# Designing a minibinder against transcription elongation factor GreAB

The target is transcription elongation factor GreAB from Myxococcota.

Target sequence: MDKGEVRKALLEAVEAEMEKAIATAEETRKGATHEESRPENDKDTRGLEASYLARGQAMRVEELGEALTRLRWVETKALGPDDPIGLGALVDVEDEEGEVTTYFLVPVEGGRTLEVGGVTVKVITPAAPFGRALVGLREGDDFELRLRGEVRELVIDKVR

Starting binder: SEDEEVERARREAEEFIRRVRERIARRLQEMGEEEARQLAELFGLLMRSLKRKFEKATTAEEYRELRGRAELYLEFFEAFVERREEERRRQ

The two are predicted to dock like this:
Amino acid sequence: MDKGEVRKALLEAVEAEMEKAIATAEETRKGATHEESRPENDKDTRGLEASYLARGQAMRVEELGEALTRLRWVETKALGPDDPIGLGALVDVEDEEGEVTTYFLVPVEGGRTLEVGGVTVKVITPAAPFGRALVGLREGDDFELRLRGEVRELVIDKVR
Amino acid sequence: SEDEEVERARREAEEFIRRVRERIARRLQEMGEEEARQLAELFGLLMRSLKRKFEKATTAEEYRELRGRAELYLEFFEAFVERREEERRRQ
């Protein structure tokens, strides 16, 4: 699995969401323009509501744009067994049942799921407990994660 | 005629898009280096996408829609700058 393809898939997902956010703001703006021809007594309330909505939509577009700039700089250089897990790591984690899940550790946009070359990749950040537990570990390390009162033992199968 | 309407809409959209690009560029020159870099990257992406759509447009309606999107981008830019100025004042 090529880390460049994984990062590209993530960038494309965020770009698509940003285009949706832009289109939504565009429709809101078009609706506000049409409403300007309505009776004067409606303008005070509608203008204020449209201004709040437009500001929130602009903030969403900015958030996605900032994510793109941070994600674009995530390094995709291959890692090996002697390298500690950090940002840009592609990590296979095996649970006690032998099920392997692939994670991509990045600074933002955690929680996304990507499909890359027929493989599901889960996006995580070090800000969340699972991602934080991975930082600094190496291929072959085991670690424990407490989830809903259960302790689960996990193994780092591969770091790339 | 319809041909004249399309050409007028094209020229108006092209000129407005140019003004938006120039206004954003001028404002970026007045900003700090890091703030300017972040916004330049975002608006570079947005304006390049807009240019590609402009090159493919063929109808007056398409040109008017592209002009409207350029205006929206200018509104976004001004909101992003204003939010950063507000954050600075609170620190």

All structures and outcomes here come from computation, and none were measured in the laboratory.

## The charged face of binder helix 3

What does R69Q+E71R do to the starting binder?

Result: Predicted binding is much weaker, so the start remains the working design. In it, binder Arg69 forms salt bridges with target Glu19 and Glu26, and binder Glu71 with target Arg29. The swaps remove these charge pairings, and the variant cannot be placed reliably.

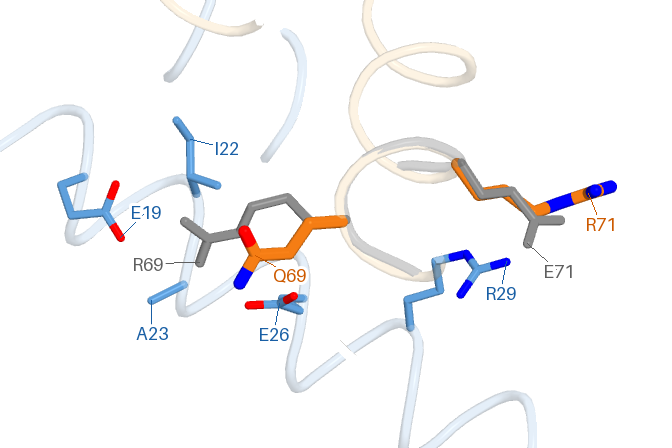
R69Q+E71R overlaid on the earlier pose near target Glu19, Glu26 and Arg29, with old side chains gray, new ones orange and target residues blue. Here and below, any dashes link polar atoms that lie close in one sampled model; the text goes by what most predictions agree on, which may be fewer bonds.

How does E65R+E71P+F80Q+R83G fare?

Result: It is predicted to impair binding severely and is dropped. No dependable pose emerges. Proline and glycine may destabilize helix 3, and binder Phe80 had covered target Ala58 and Glu62, but no single swap can be blamed.

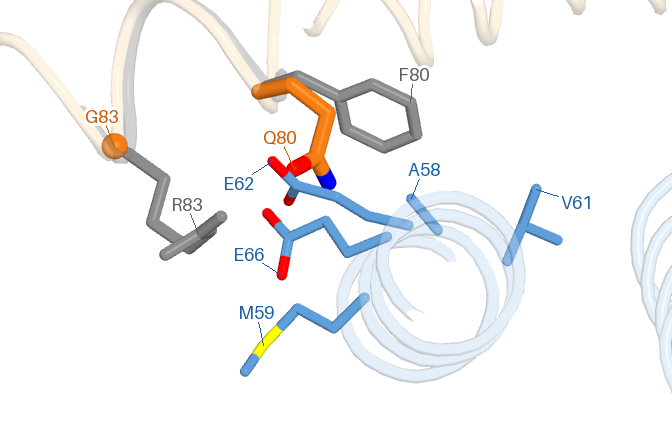
F80Q and R83G overlaid on the earlier pose near target Ala58 and Glu62.

What about R83Y alone?

Result: Predicted binding is about the same, and Arg83 stays. The binder trades a salt bridge to target Glu62 for tyrosine packing against target Arg55 and Met59, apparently an even exchange.

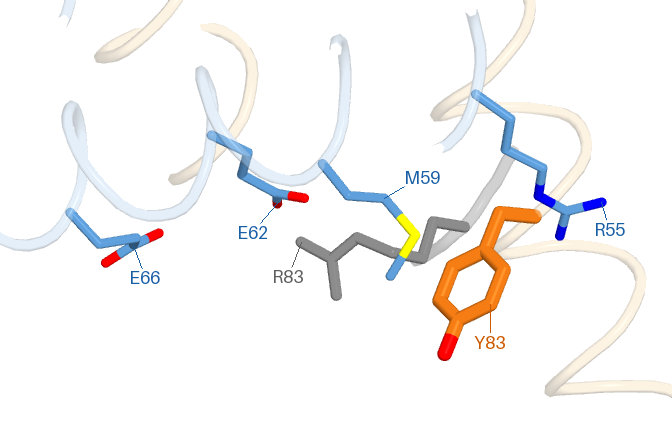
R83Y with target Arg55, Met59 and Glu62.

What happens with R69Y+L72G?

Result: Predicted binding is far weaker, and the pair is discarded. Binder Leu72 had rested against target Ala25, Glu26 and Arg29. Glycine has no side chain to fill that space, tyrosine lacks Arg69's charge, and the pose becomes uncertain.

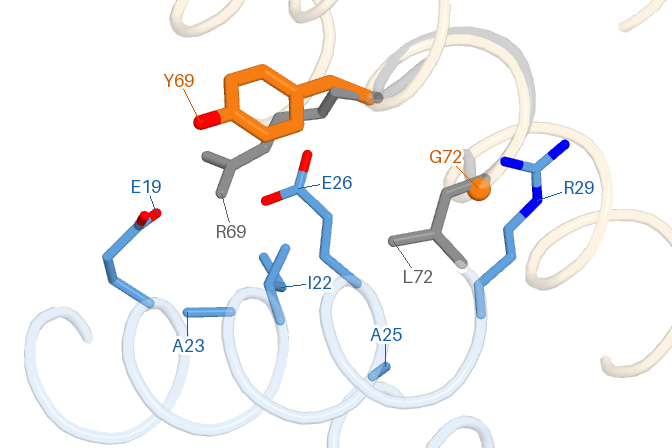
R69Y+L72G overlaid on the earlier pose near target Glu19, Ala25 and Glu26.

## Around target Glu19 and Ile22

How does the binder respond to E41Q+L45F+R69P+R84F?

Result: The set is predicted to impair binding and is not kept. The binder shifts: its Gln41 hydrogen-bonds to target Thr69, and position 45 moves from target Leu68 to Met18, Glu19 and Ile22. These gains apparently cannot offset the salt bridges lost from binder Arg69 and from Arg84, which had reached target Glu62 and Glu66.

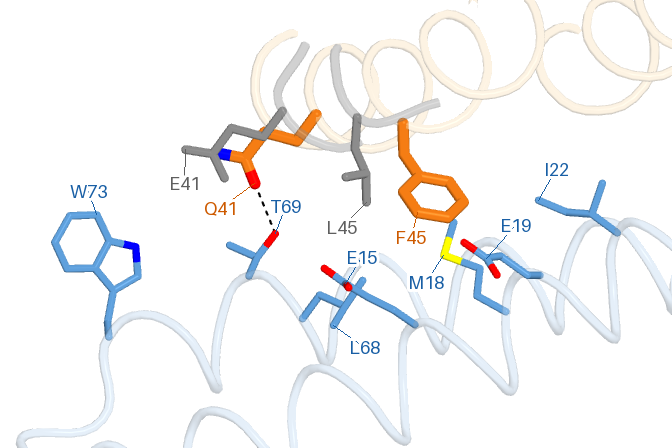
L45F and E41Q with target Met18, Glu19, Ile22 and Thr69.

What does K53P do in helix 2?

Result: Predicted binding hardly changes, and Lys53 is retained. Its salt bridge to target Glu19 disappears while binder Arg83 picks up target Met59, suggesting that this bridge is dispensable.

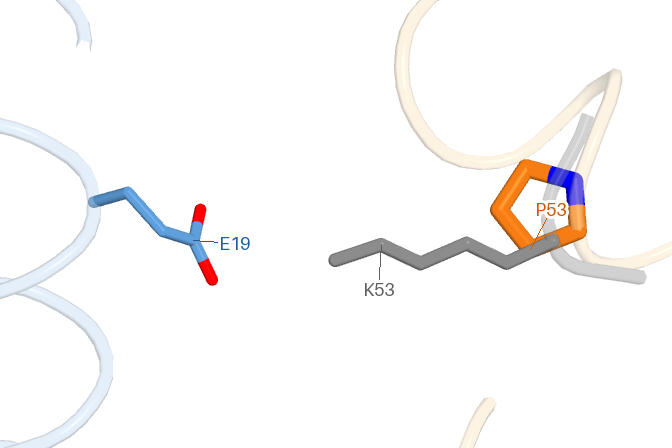
K53P with target Glu19.

And R69H by itself?

Result: Predicted binding is much weaker, with no trustworthy pose, so Arg69 stays. Histidine is shorter and mostly neutral. It probably cannot span target Glu19 and Glu26 while lying against Ile22, as arginine does.

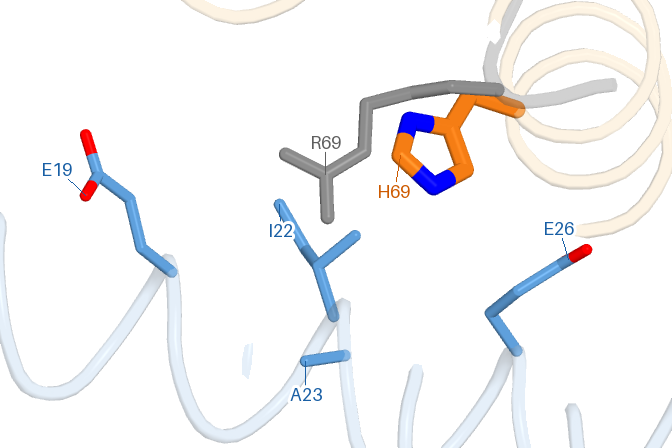
R69H with target Glu19, Ile22 and Glu26.

## The edges of the interface

What comes of E65R alone?

Result: Predicted binding is stronger, and this becomes the working design. Binder Glu65 only grazed target Glu26, a like charge, whereas arginine forms a salt bridge with it. Binder Leu45 also gains contact with target Met18. The failure of the earlier set containing E65R thus seems to lie with its companions.

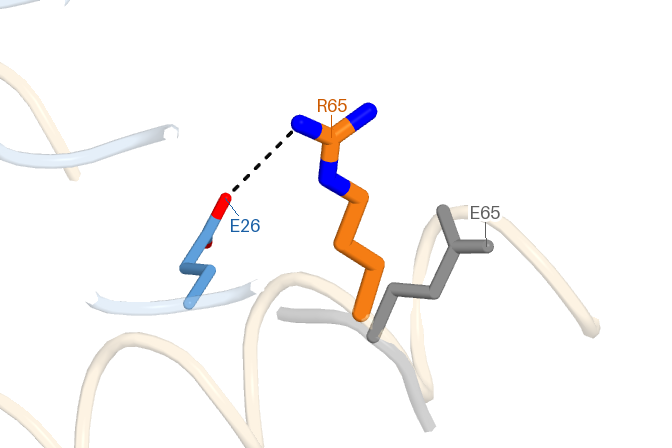
E65R with target Glu26.

How does Q38K+F80L perform?

Result: The pair is predicted to improve binding and is carried forward. At binder position 38, a marginal contact with target Glu66 becomes a salt bridge. Binder Leu80 keeps target Ala58 and Glu62 and adds Met59, while binder Glu86 now pairs with target Arg55. Either swap could be responsible.

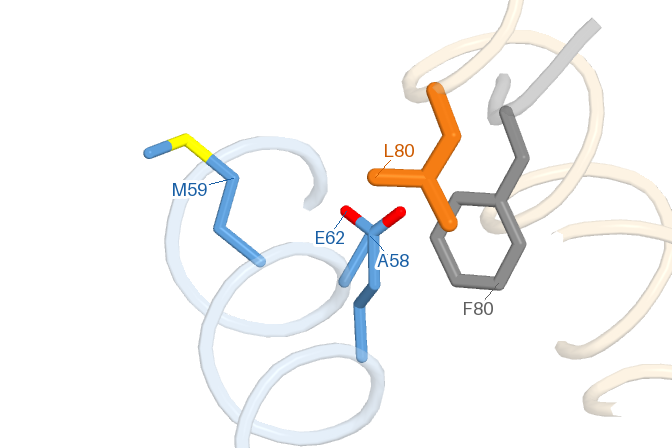
F80L with target Ala58, Met59 and Glu62.

What follows from K38Y+L45Y+Y63F+A79I?

Result: Predicted binding is stronger, and all four swaps enter the working design. Binder Tyr38 trades the salt bridge for packing on target Glu66 and Thr69. Binder Tyr45 extends from target Met18 to Glu15 and Leu68, and binder Ile79 from target Arg55 to Ala54 and Ala58. Binder Phe63 makes no lasting contact. Broader packing plausibly explains the gain, even though binder Glu71 lets go of target Arg29.

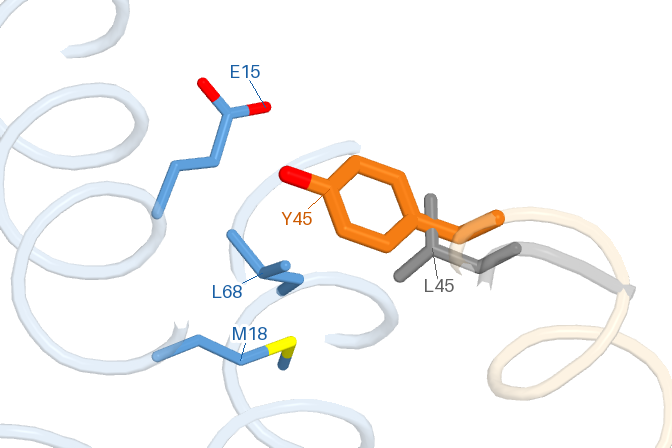
L45Y with target Glu15, Met18 and Leu68.

## The middle and end of binder helix 3

What is the effect of L72H?

Result: It is predicted to impair binding greatly and is rejected. Binder Leu72 lies against target Ala25 and Arg29, where a flat, polar ring probably fits poorly. The model finds no convincing pose.

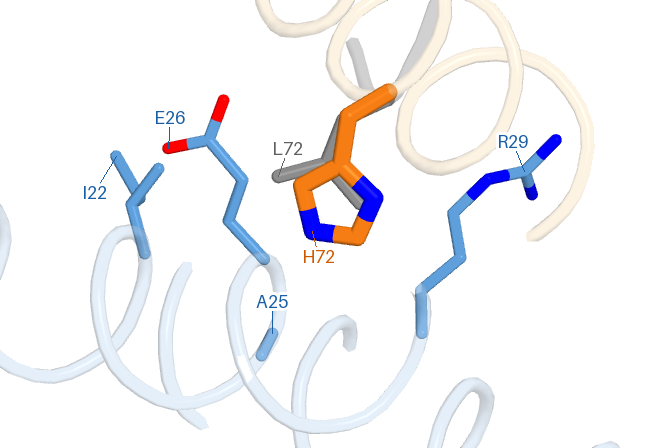
L72H with target Ala25 and Arg29.

How does F76L compare with the working design?

Result: Predicted binding is far weaker, so Phe76 remains. This binder ring covers target Ala25, Gln57, Ala58 and Val61, while leucine reaches only Ala58. Hydrophobicity alone seems insufficient without the ring's size.

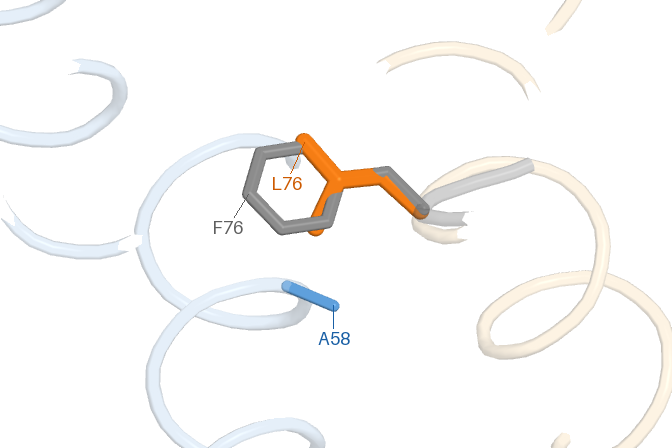
F76L near target Ala58, with the old binder overlaid on the new pose.

What does R83M change?

Result: Predicted binding holds about level, and the swap is not adopted. Methionine loses the salt bridge to target Glu62, keeps Met59 and adds Arg55. As with tyrosine, packing appears to substitute for charge.

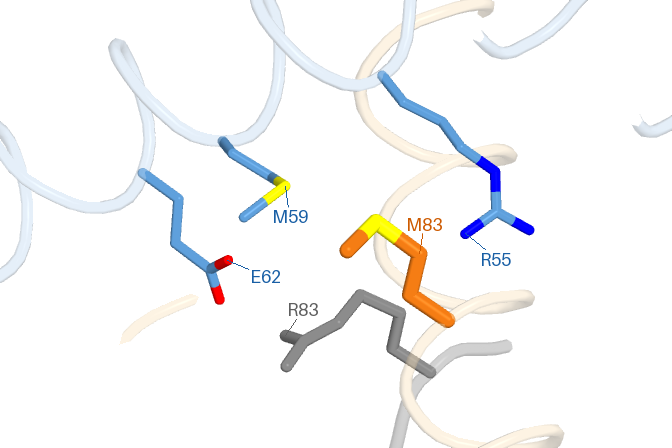
R83M with target Arg55, Met59 and Glu62.

What about L72S?

Result: Predicted binding is much weaker, and Leu72 stays. The small, polar serine only brushes target Ile22, Glu26 and Arg29, and binder helix 2 loses contacts too. Together with the glycine and histidine rounds, this suggests a need for nonpolar bulk here.

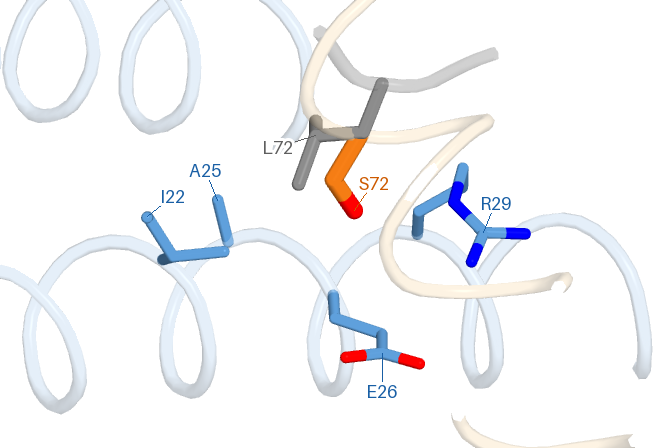
L72S with target Ile22, Ala25, Glu26 and Arg29.

## Near target Glu62 and Arg29

How does Y38F+E41Y+L42Y+E75D turn out?

Result: The set is predicted to impair binding sharply and is abandoned. Binder position 41 loses its hydrogen bond to target Thr69, position 42 loses target Met18, and position 38 moves off Thr69 toward target Glu62 and Gly65. Binder Asp75 still pairs with target Arg29. The new rings may disturb the seating of helix 2, though no swap is isolated.

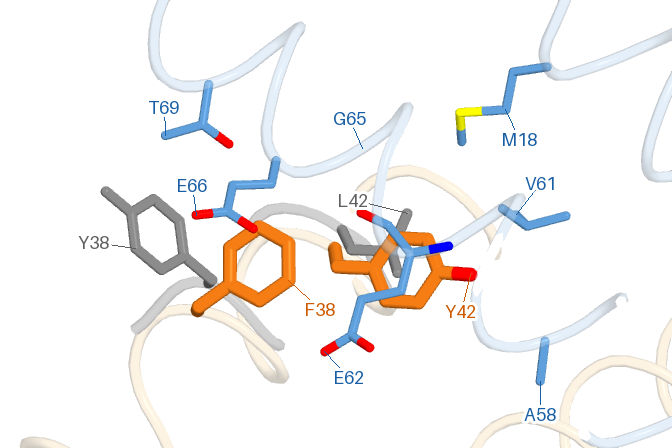
L42Y and Y38F with target Met18, Glu62, Gly65 and Thr69.

What does R69Y+L80R bring?

Result: Predicted binding is far weaker, and neither swap is kept. The pose is unresolved. The binder again gives up Arg69's salt bridges, and also puts a charge where Leu80 met target Ala58 and Met59.

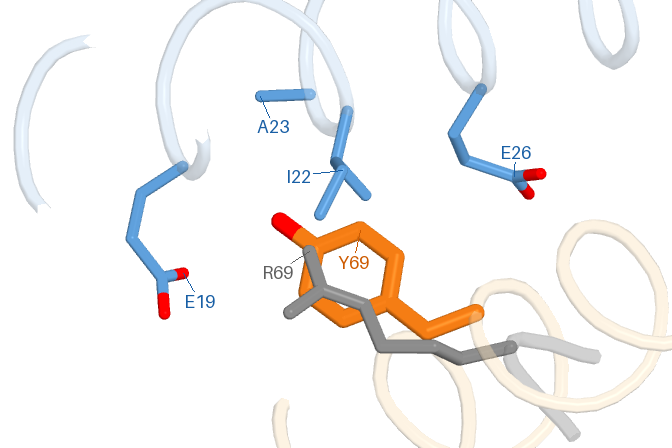
R69Y with target Glu19, Ile22 and Glu26.

What happens with E75R?

Result: It is predicted to impair binding heavily and is set aside. Binder Glu75 pairs with target Arg29, so arginine probably turns attraction into repulsion. No reliable placement is found.

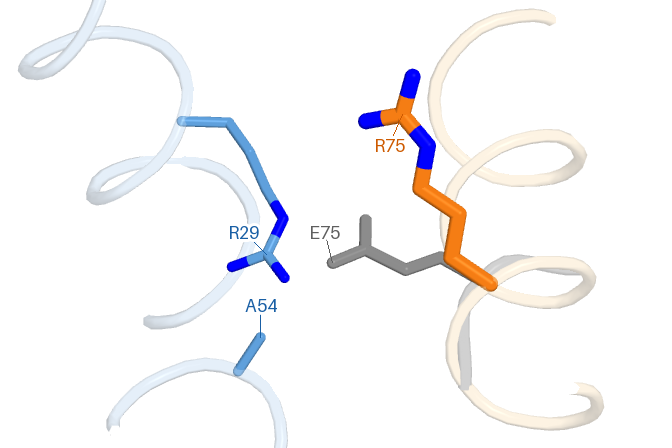
E75R overlaid on the earlier pose near target Arg29 and Ala54.

And E75F?

Result: Predicted binding is essentially unchanged, and Glu75 stays. Phenylalanine packs against target Arg29 and Ala54, while binder Glu71 takes over the salt bridge. This position apparently tolerates a neutral ring far better than a positive charge.

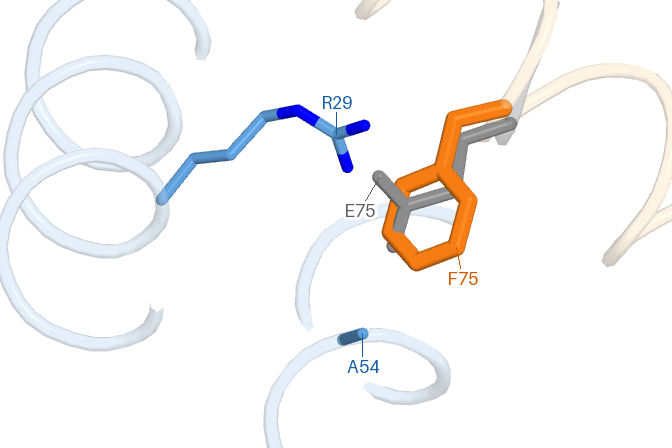
E75F with target Arg29 and Ala54.

## The whole interface

The best design carries Q38Y+L45Y+Y63F+E65R+A79I+F80L relative to the start. Its predicted binding is far stronger, and its interface is modelled with confidence.

Final binder: SEDEEVERARREAEEFIRRVRERIARRLQEMGEEEARYLAELFGYLMRSLKRKFEKATTAEEFRRLRGRAELYLEFFEILVERREEERRRQ

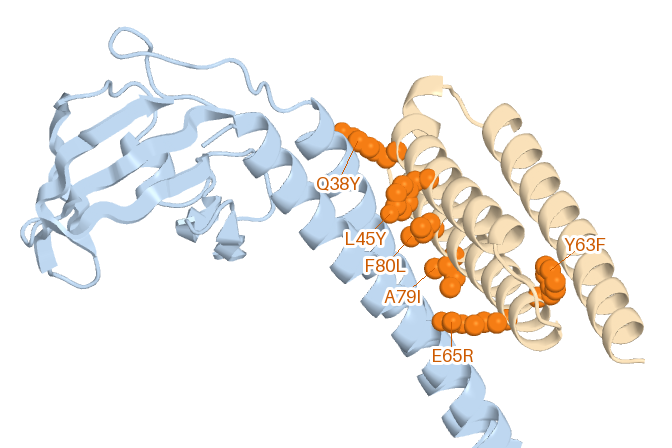
The final complex, with the target pale blue, the binder pale orange and side chains that differ from the start as orange spheres.

The predictions favor a nonpolar center on binder helix 3: leucine at 72 against target Ala25 and Arg29, and phenylalanine at 76 over target Ala25, Ala58 and Val61. Around it they favor complementary charge, with binder Arg69 spanning target Glu19 and Glu26 and binder Arg65 adding a bridge to Glu26.

They also favor extended packing from binder Tyr38, Tyr45, Ile79 and Leu80, although these arrived only in combinations. Binder position 83 accepts arginine, tyrosine or methionine, and position 75 glutamate or phenylalanine.

The changes to avoid, by these predictions, are replacing binder Arg69, shrinking Phe76, making position 72 small or polar, and placing a positive charge opposite target Arg29.